Client: My target is a Brix domain-containing protein from unclassified Candidatus Hadarchaeia, possibly just one domain of it: MLISTSRRPTHRTRILCRELERVLPDAGYVPRGAKTINKLASLAGSLGHNRVMVVSSFGEGPIELRFLAVTNGWRWLDARVELGEIKLQRDLGQKVKLERVRVYAEGQKAQNLANFLGELLGLPTSSELPDTGAVVVITSDNQFKLRFQLRPSSEVIGPVLQITSFGRLRGEGETS

The starting design is a 64-residue minibinder: DFYEEYDRPNQEWNALFNEYMGPGASDYSDDESPATRRRAAALKRAQRDPQAKMDALFDADYGQ

Backbone model:
Amino acid sequence: MLISTSRRPTHRTRILCRELERVLPDAGYVPRGAKTINKLASLAGSLGHNRVMVVSSFGEGPIELRFLAVTNGWRWLDARVELGEIKLQRDLGQKVKLERVRVYAEGQKAQNLANFLGELLGLPTSSELPDTGAVVVITSDNQFKLRFQLRPSSEVIGPVLQITSFGRLRGEGETS
Amino acid sequence: DFYEEYDRPNQEWNALFNEYMGPGASDYSDDESPATRRRAAALKRAQRDPQAKMDALFDADYGQ
């Protein structure tokens, strides 16, 4: 997956992209600059990626995730993820080489989000919490939250994200 | 505070981009009109490498 930003990101958005690059398998970050979406898609295709994640910040508004499918050309996926609170690790000293990352829903309410994110991120879902490797854990206590953790230690190894809404761009979406 | 030390080059890029491309330029829709291409070329010539400076500061703190 290629990861990039809106054209006028905050510095915090750039940090988030770097942390996502470190924990997502086969991910690469590129600065957006003045690049068009067509240029991002072309770059992704040349690097062998079939997807682009665009992490957007719009002044004081929430961070938004959008996704391109890159195949014979490119198109926007009809998918949107809106973030609320973000907790960044800010520890970039030790890289973890992640070969397998799975998505796990903690509780039934988180299952739709886990399935949605698994599809967008190209990660398989697991019906049980893995005993080894890395896992994206989705929780839904008072809010939808996403975290990356190692198993079995449960050490958090990437950003912790509140997800305030997800779904289609101009249809009904689910909120937390 | 911590992020504010690294925000200045980022704010300089955002201001420069808005000057040439306009504050309403879309992040999701491409405008490949000749006028927009001329503005993008002018932006590239006016750029004082704020993007490279920003990436260098980021790499120094977060690594490659």
């Amino acid at each position: 997956m290629l990861i990039s930003t809106s054209r006028r990101p905050t510095h915090r958005t750039r940090i988030l992209c770097r942390e996502l690059e470190r924990v997502l398998p086969d991910a690469g970050y590129v600065p957006r600059g003045a690049k068009t979406i067509n240029k991002l898609a072309s770059l992704a295709g040349s690097l062998g990626h079939n997807r682009v994640m665009v992490v957007s910040s719009f002044g004081e508004g929430p961070i938004e995730l959008r996704f391109l499918a890159v195949t014979n050309g490119w198109r926007w996926l009809d998918a949107r993820v809106e973030l609320g609170e973000i907790k960044l690790q800010r520890d970039l000293g030790q890289k973890v080489k992640l070969e397998r990352v799975r998505v796990y829903a903690e509780g039934q309410k988180a299952q739709n989000l886990a399935n949605f994110l698994g599809e967008l991120l190209g990660l398989p879902t697991s019906s049980e919490l893995p005993d080894t490797g890395a896992v994206v854990v989705i929780t839904s206590d008072n809010q939808f939250k996403l975290r990356f953790q190692l198993r079995p230690s449960s050490e958090v190894i990437g950003p912790v994200l509140q997800i305030t809404s997800f779904g289609r761009l101009r249809g009904e979406g689910e909120t937390s | 505070d911590f992020y504010e030390e690294y925000d200045r080059p980022n704010q300089e890029w955002n201001a420069l981009f808005n000057e040439y491309m306009g504050p309403g330029a879309s992040d999701y829709s491409d405008d490949e009109s000749p006028a927009t291409r001329r503005r993008a070329a002018a932006l590239k010539r006016a750029q004082r490498d704020p993007q490279a400076k920003m990436d260098a500061l980021f790499d120094a703190d977060y690594g490659q």

What is the site like?

Consultant: It is rich in positive charge. The target presents R7 and R8 on a loop, beside a helix carrying H11, R14, I15, R18 and R22. All structures and binding changes here come from computation, not measurement.

Client: What happens if the binder gets D to L at position 30, Q to H at 51, Y to A at 62 and G to Y at 63?

Consultant: That mutant ranks far worse than the start, our baseline. Leucine cannot make binder D30's hydrogen bonds to the backbone of target I37 and N38, and alanine removes the ring resting on target I15. No reliable pose emerges, so these explanations are inferences.

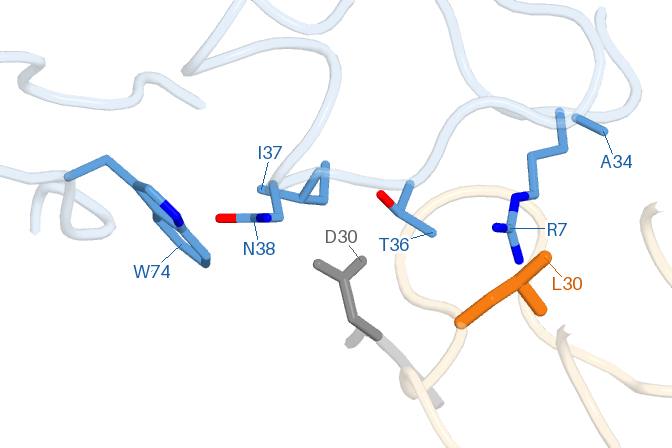
D to L at position 30, overlaid on the baseline pose near target I37 and N38, with the old side chain gray, the new orange and target residues blue. These views use one predicted model apiece and draw its polar contacts as dashes; a bond that most other predictions lack is treated as absent in the text.

Client: And D to G at position 27, E to Q at 32 and D to L at 59?

Consultant: Predicted affinity is far lower, and the pose uncertain. Binder loop residue D27 hydrogen-bonds to target R7's backbone, while D59, in the binder's second helix, pairs with target R18. Shedding acids probably suits this basic site poorly.

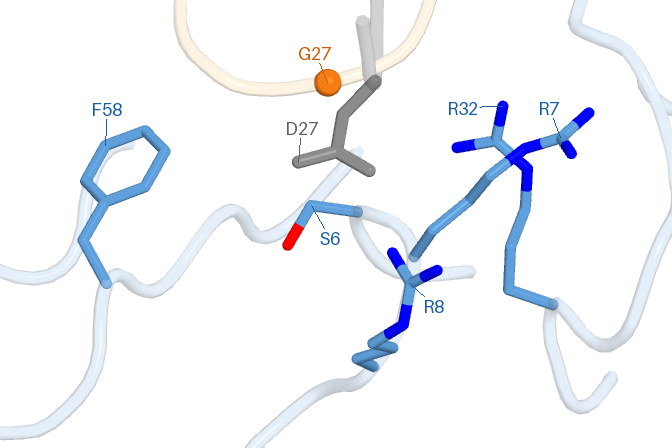
D to G at position 27, near target S6, R7 and F58.

Client: What about D to W at position 27, Y to Q at 28, D to T at 30 and D to W at 61?

Consultant: It is predicted to bind far worse, with no dependable placement. Several loop contacts are put at risk together, including binder Y28's packing against target F58 and W76.

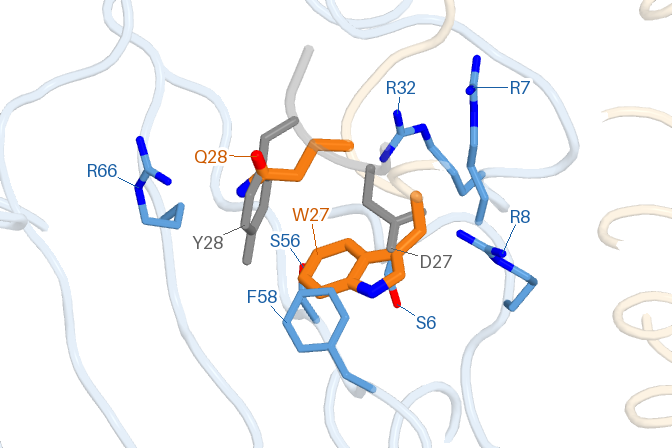
D to W at position 27 and Y to Q at 28, overlaid near target R7, S56 and F58.

Client: Take D to H at position 7, F to E at 17, D to L at 27 and M to Q at 54.

Consultant: This ranks far worse. In the baseline, binder F17 lies against target R7 and R8, and binder M54 against target R14. Altering those while removing binder D27's carboxylate may be too much, though the new contacts are unknown.

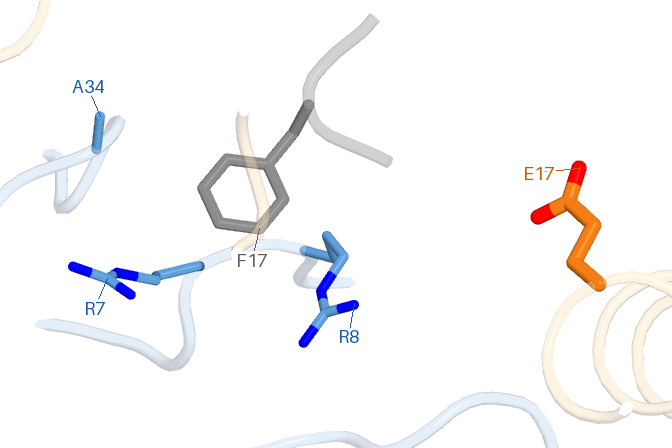
F to E at position 17, overlaid near target R7 and R8.

Client: How about W to H at position 13, E to A at 19 and D to N at 30?

Consultant: Predicted affinity is much lower, without a settled pose. W13, in the binder's first helix, covers target G33 and A34, and the smaller histidine may fill that space poorly.

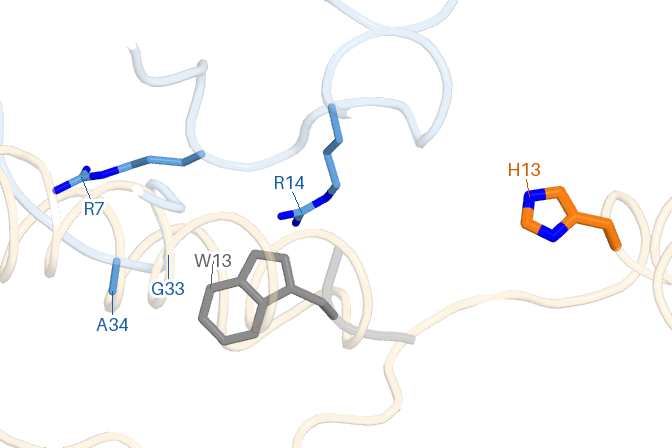
W to H at position 13, overlaid near target G33 and A34.

Client: And D to Q at position 7, F to E at 17 and Q to Y at 64?

Consultant: This mutant is predicted to bind far better, and becomes the baseline. Binder E17 keeps the packing on target R7 and R8 and adds salt bridges to both. Binder Q7 rests on target H11, which aspartate only grazed. At the binder's tail, Y64 packs against and hydrogen-bonds to target R22, whereas glutamine just brushed target K95. Elsewhere, binder Y3 gains a hydrogen bond to target D91, while binder W13 and Y28 lose theirs to target R7 and S56. No swap can be credited alone.

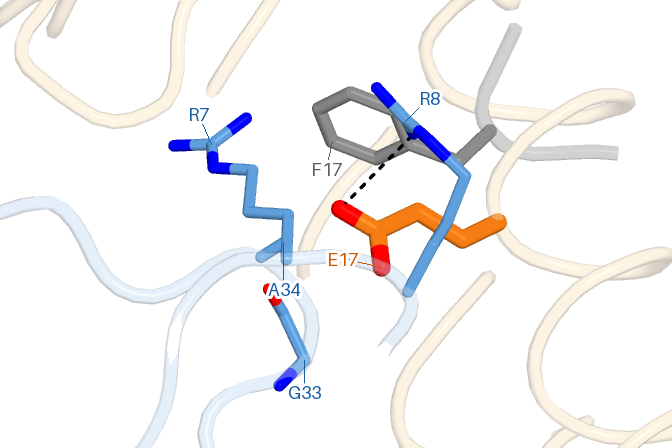
F to E at position 17, near target R7 and R8.

Client: From there, what of Y to G at position 6, E to Q at 17, E to Y at 32 and F to M at 58?

Consultant: It ranks far worse and cannot be placed reliably. Glycine removes the ring lying on target H11, R14 and I15, and may loosen the binder's helix. Binder E17's charge also goes, as does the carboxylate that bonds to target T36 and N38.

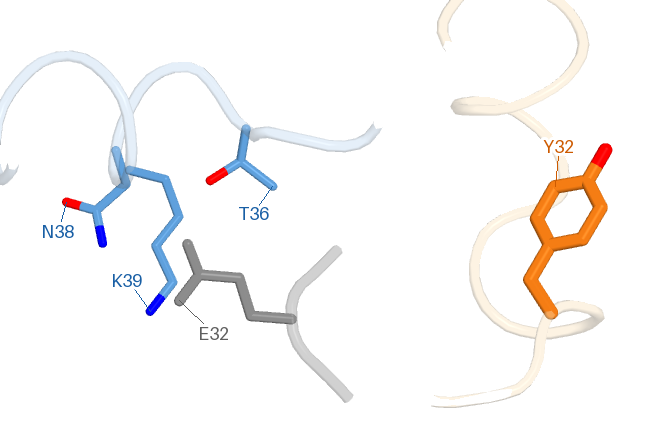
E to Y at position 32, overlaid near target T36 and N38.

Client: Consider W to E at position 13, S to E at 26, D to Y at 27 and D to W at 55.

Consultant: Predicted affinity is far lower, with the pose unresolved. The new acids apparently cannot make up for losing binder W13's packing, D27's loop contacts and D55's salt bridge to target R18.

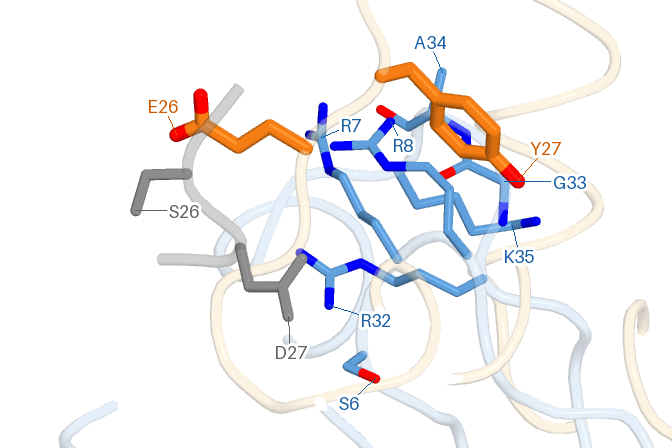
D to Y at position 27 and S to E at 26, overlaid near target R7, R8 and R32.

Client: What about Q to D at position 7, W to H at 13, E to F at 17 and Y to D at 28?

Consultant: It is predicted to bind much worse, in no clear orientation. Binder positions 7 and 17 merely revert, so suspicion falls more on shrinking W13 and removing Y28's ring from target I37 and W76.

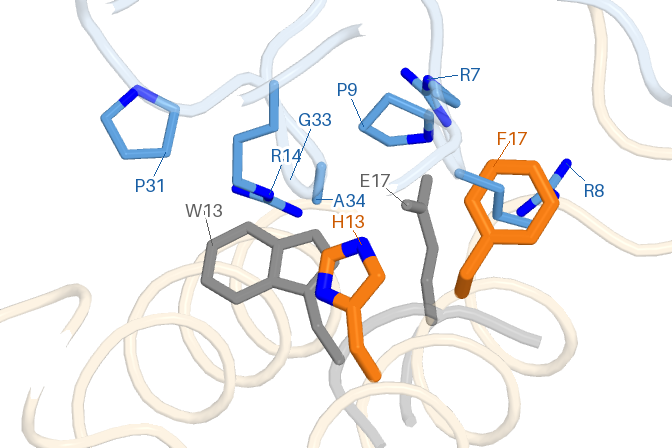
E to F at position 17 and W to H at 13, overlaid near target R8, R14 and P31.

Client: And E to L at position 17, P to V at 23, D to I at 30 and Y to F at 64?

Consultant: That ranks far worse, and its contacts are uncertain. Leucine cannot form salt bridges with target R7 and R8, and phenylalanine lacks the hydroxyl that may bond to target R22.

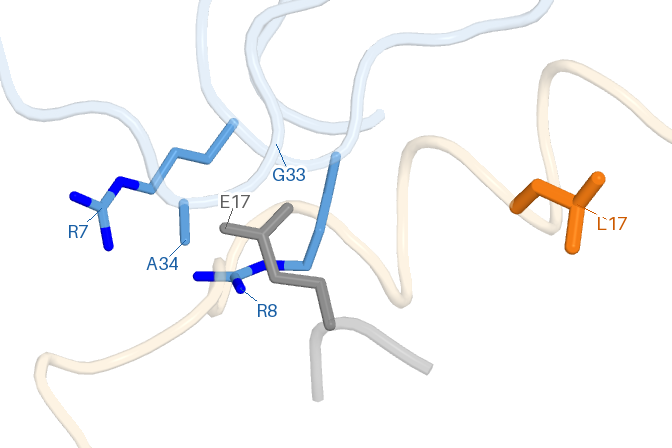
E to L at position 17, overlaid near target R7 and R8.

Client: Take E to F at position 17, D to Q at 30 and D to E at 61.

Consultant: Predicted affinity is much lower, with no trustworthy pose. Binder E17's salt bridges go, and lengthening binder D61 might disturb its pairing with target R90 and K95.

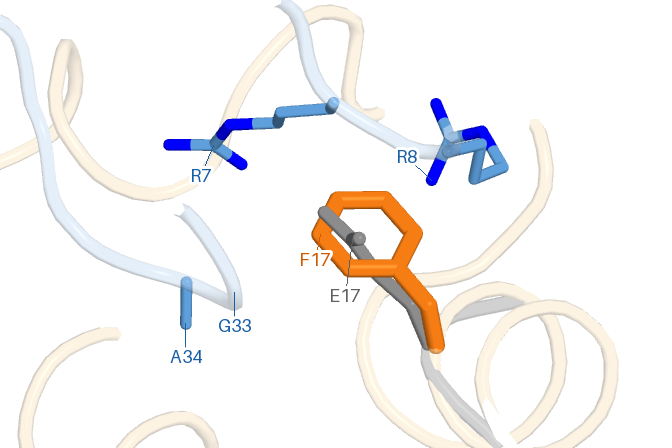
E to F at position 17, overlaid near target R7, R8 and G33.

Client: What if E to F at position 17 and D to Q at 30 come with G to E at 24?

Consultant: Again the mutant ranks far worse, its placement unclear. The shared swaps are suspects, although binder D30 only skims the target in this baseline, so its contacts would not explain a large loss.

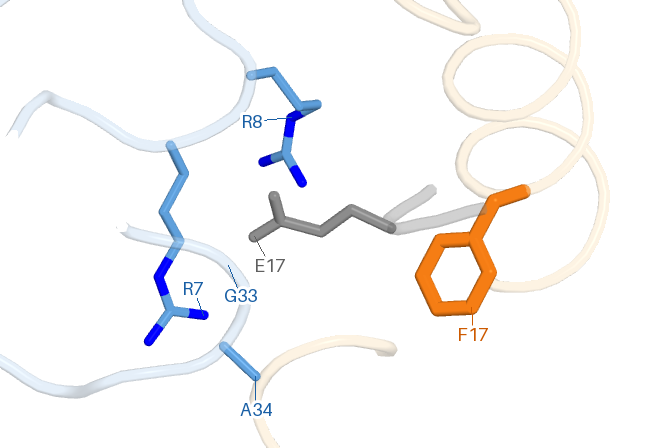
E to F at position 17, overlaid near target R7, R8 and A34.

Client: How about N to R at position 18, E to Q at 32, L to F at 43 and G to D at 63?

Consultant: It is predicted to bind far worse. Binder N18 hydrogen-bonds to target R8, so arginine there could bring like charges together, though there is no firm pose to confirm it.

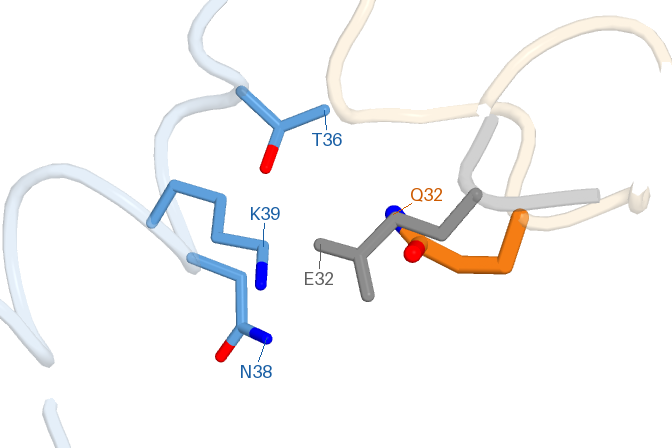
E to Q at position 32, overlaid near target T36 and N38.

Client: And W to H at position 13, Y to D at 28 and F to Y at 58?

Consultant: Predicted affinity is far lower, and the arrangement doubtful. Each swap alters an aromatic contact, including binder F58's with target R18 and R22, so lost packing is plausible.

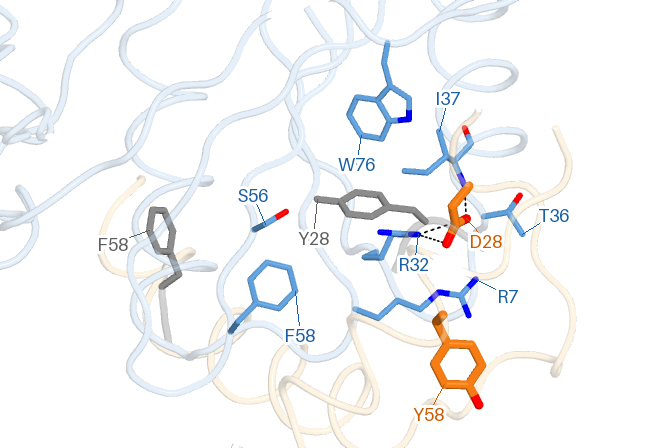
Y to D at position 28 and F to Y at 58, with target I37 and W76.

Client: Consider A to I at position 25, D to E at 27, D to L at 59 and D to F at 61.

Consultant: It ranks much worse, with no convincing pose. Hydrophobic side chains cannot replace the salt bridges to target R18, R90 and K95, and glutamate may be too long for binder D27's niche.

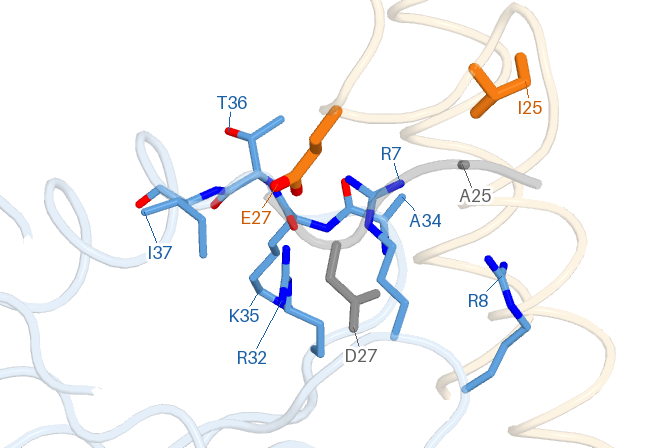
D to E at position 27 and A to I at 25, overlaid near target R7, R8 and R32.

Client: What of W to H at position 13, E to F at 17 and M to L at 54?

Consultant: This is predicted to bind far worse, and its geometry is unsettled. Binder W13 and M54 both lean on target R14, so that packing may suffer just as binder E17's salt bridges disappear.

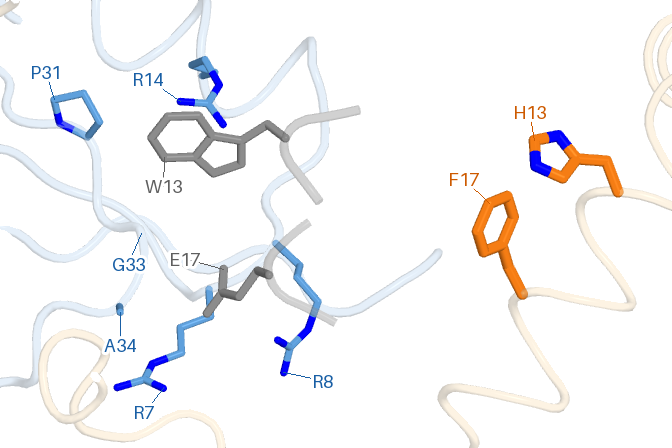
W to H at position 13 and E to F at 17, overlaid near target R7, R8 and R14.

Client: And Q to D at position 7, E to F at 17, A to V at 25 and D to E at 61?

Consultant: It ranks better, and all four swaps are kept. Binder D7 adds a hydrogen bond to target H11. Binder F17 gives up the salt bridges but packs on target G33 as well as R7 and R8. Binder V25 keeps alanine's backbone bond to target R8, and binder G22 gains one. Binder E61 holds target R90 but releases K95, and binder Y3 leaves target D91. Which swap drives the gain is unresolved.

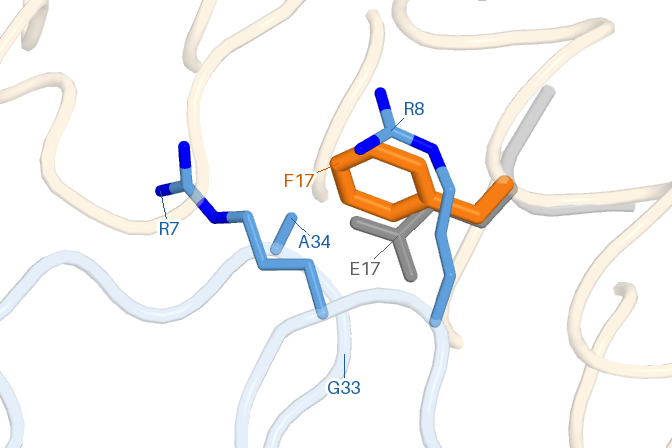
E to F at position 17, near target R7, R8 and G33.

Client: Which design is best overall?

Consultant: That last mutant, which ranks far better than the start. Its net swaps are A to V at position 25, D to E at 61 and Q to Y at 64: DFYEEYDRPNQEWNALFNEYMGPGVSDYSDDESPATRRRAAALKRAQRDPQAKMDALFDAEYGY

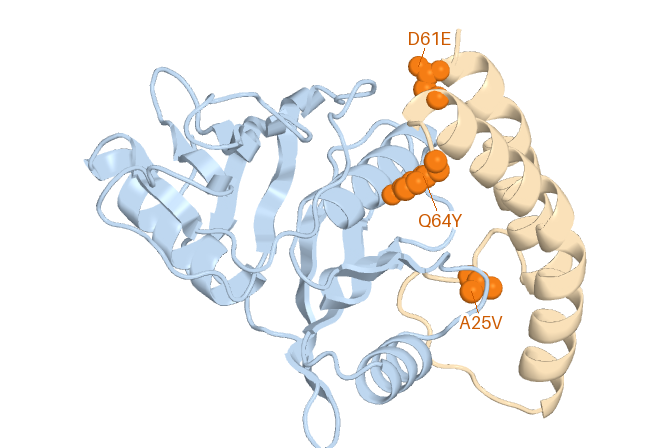
The final complex, with the target pale blue, the binder pale orange and side chains that differ from the start as orange spheres.

Client: So what does this target want from a binder?

Consultant: The predictions favor aromatic packing combined with well-placed acids. Binder Y3, Y6 and Y62 gather around target I15, binder W13 covers target R14, P31 and G33, binder Y28 meets target I37 and W76, and binder Y64 reaches target R22. Binder D27, N18 and the loop backbone engage target R7 or R8, while binder acids at 55, 59 and 61 pair with target R18 or R90. Binder position 17 can take phenylalanine or glutamate, depending on the accompanying swaps.

They disfavor shrinking binder W13 or Y28, or making the salt-bridging acids hydrophobic. Every mutant replacing binder D27 or D30 also ranks far worse, although D30 makes little contact in the later designs. Because the swaps always come in groups, these preferences remain inferences.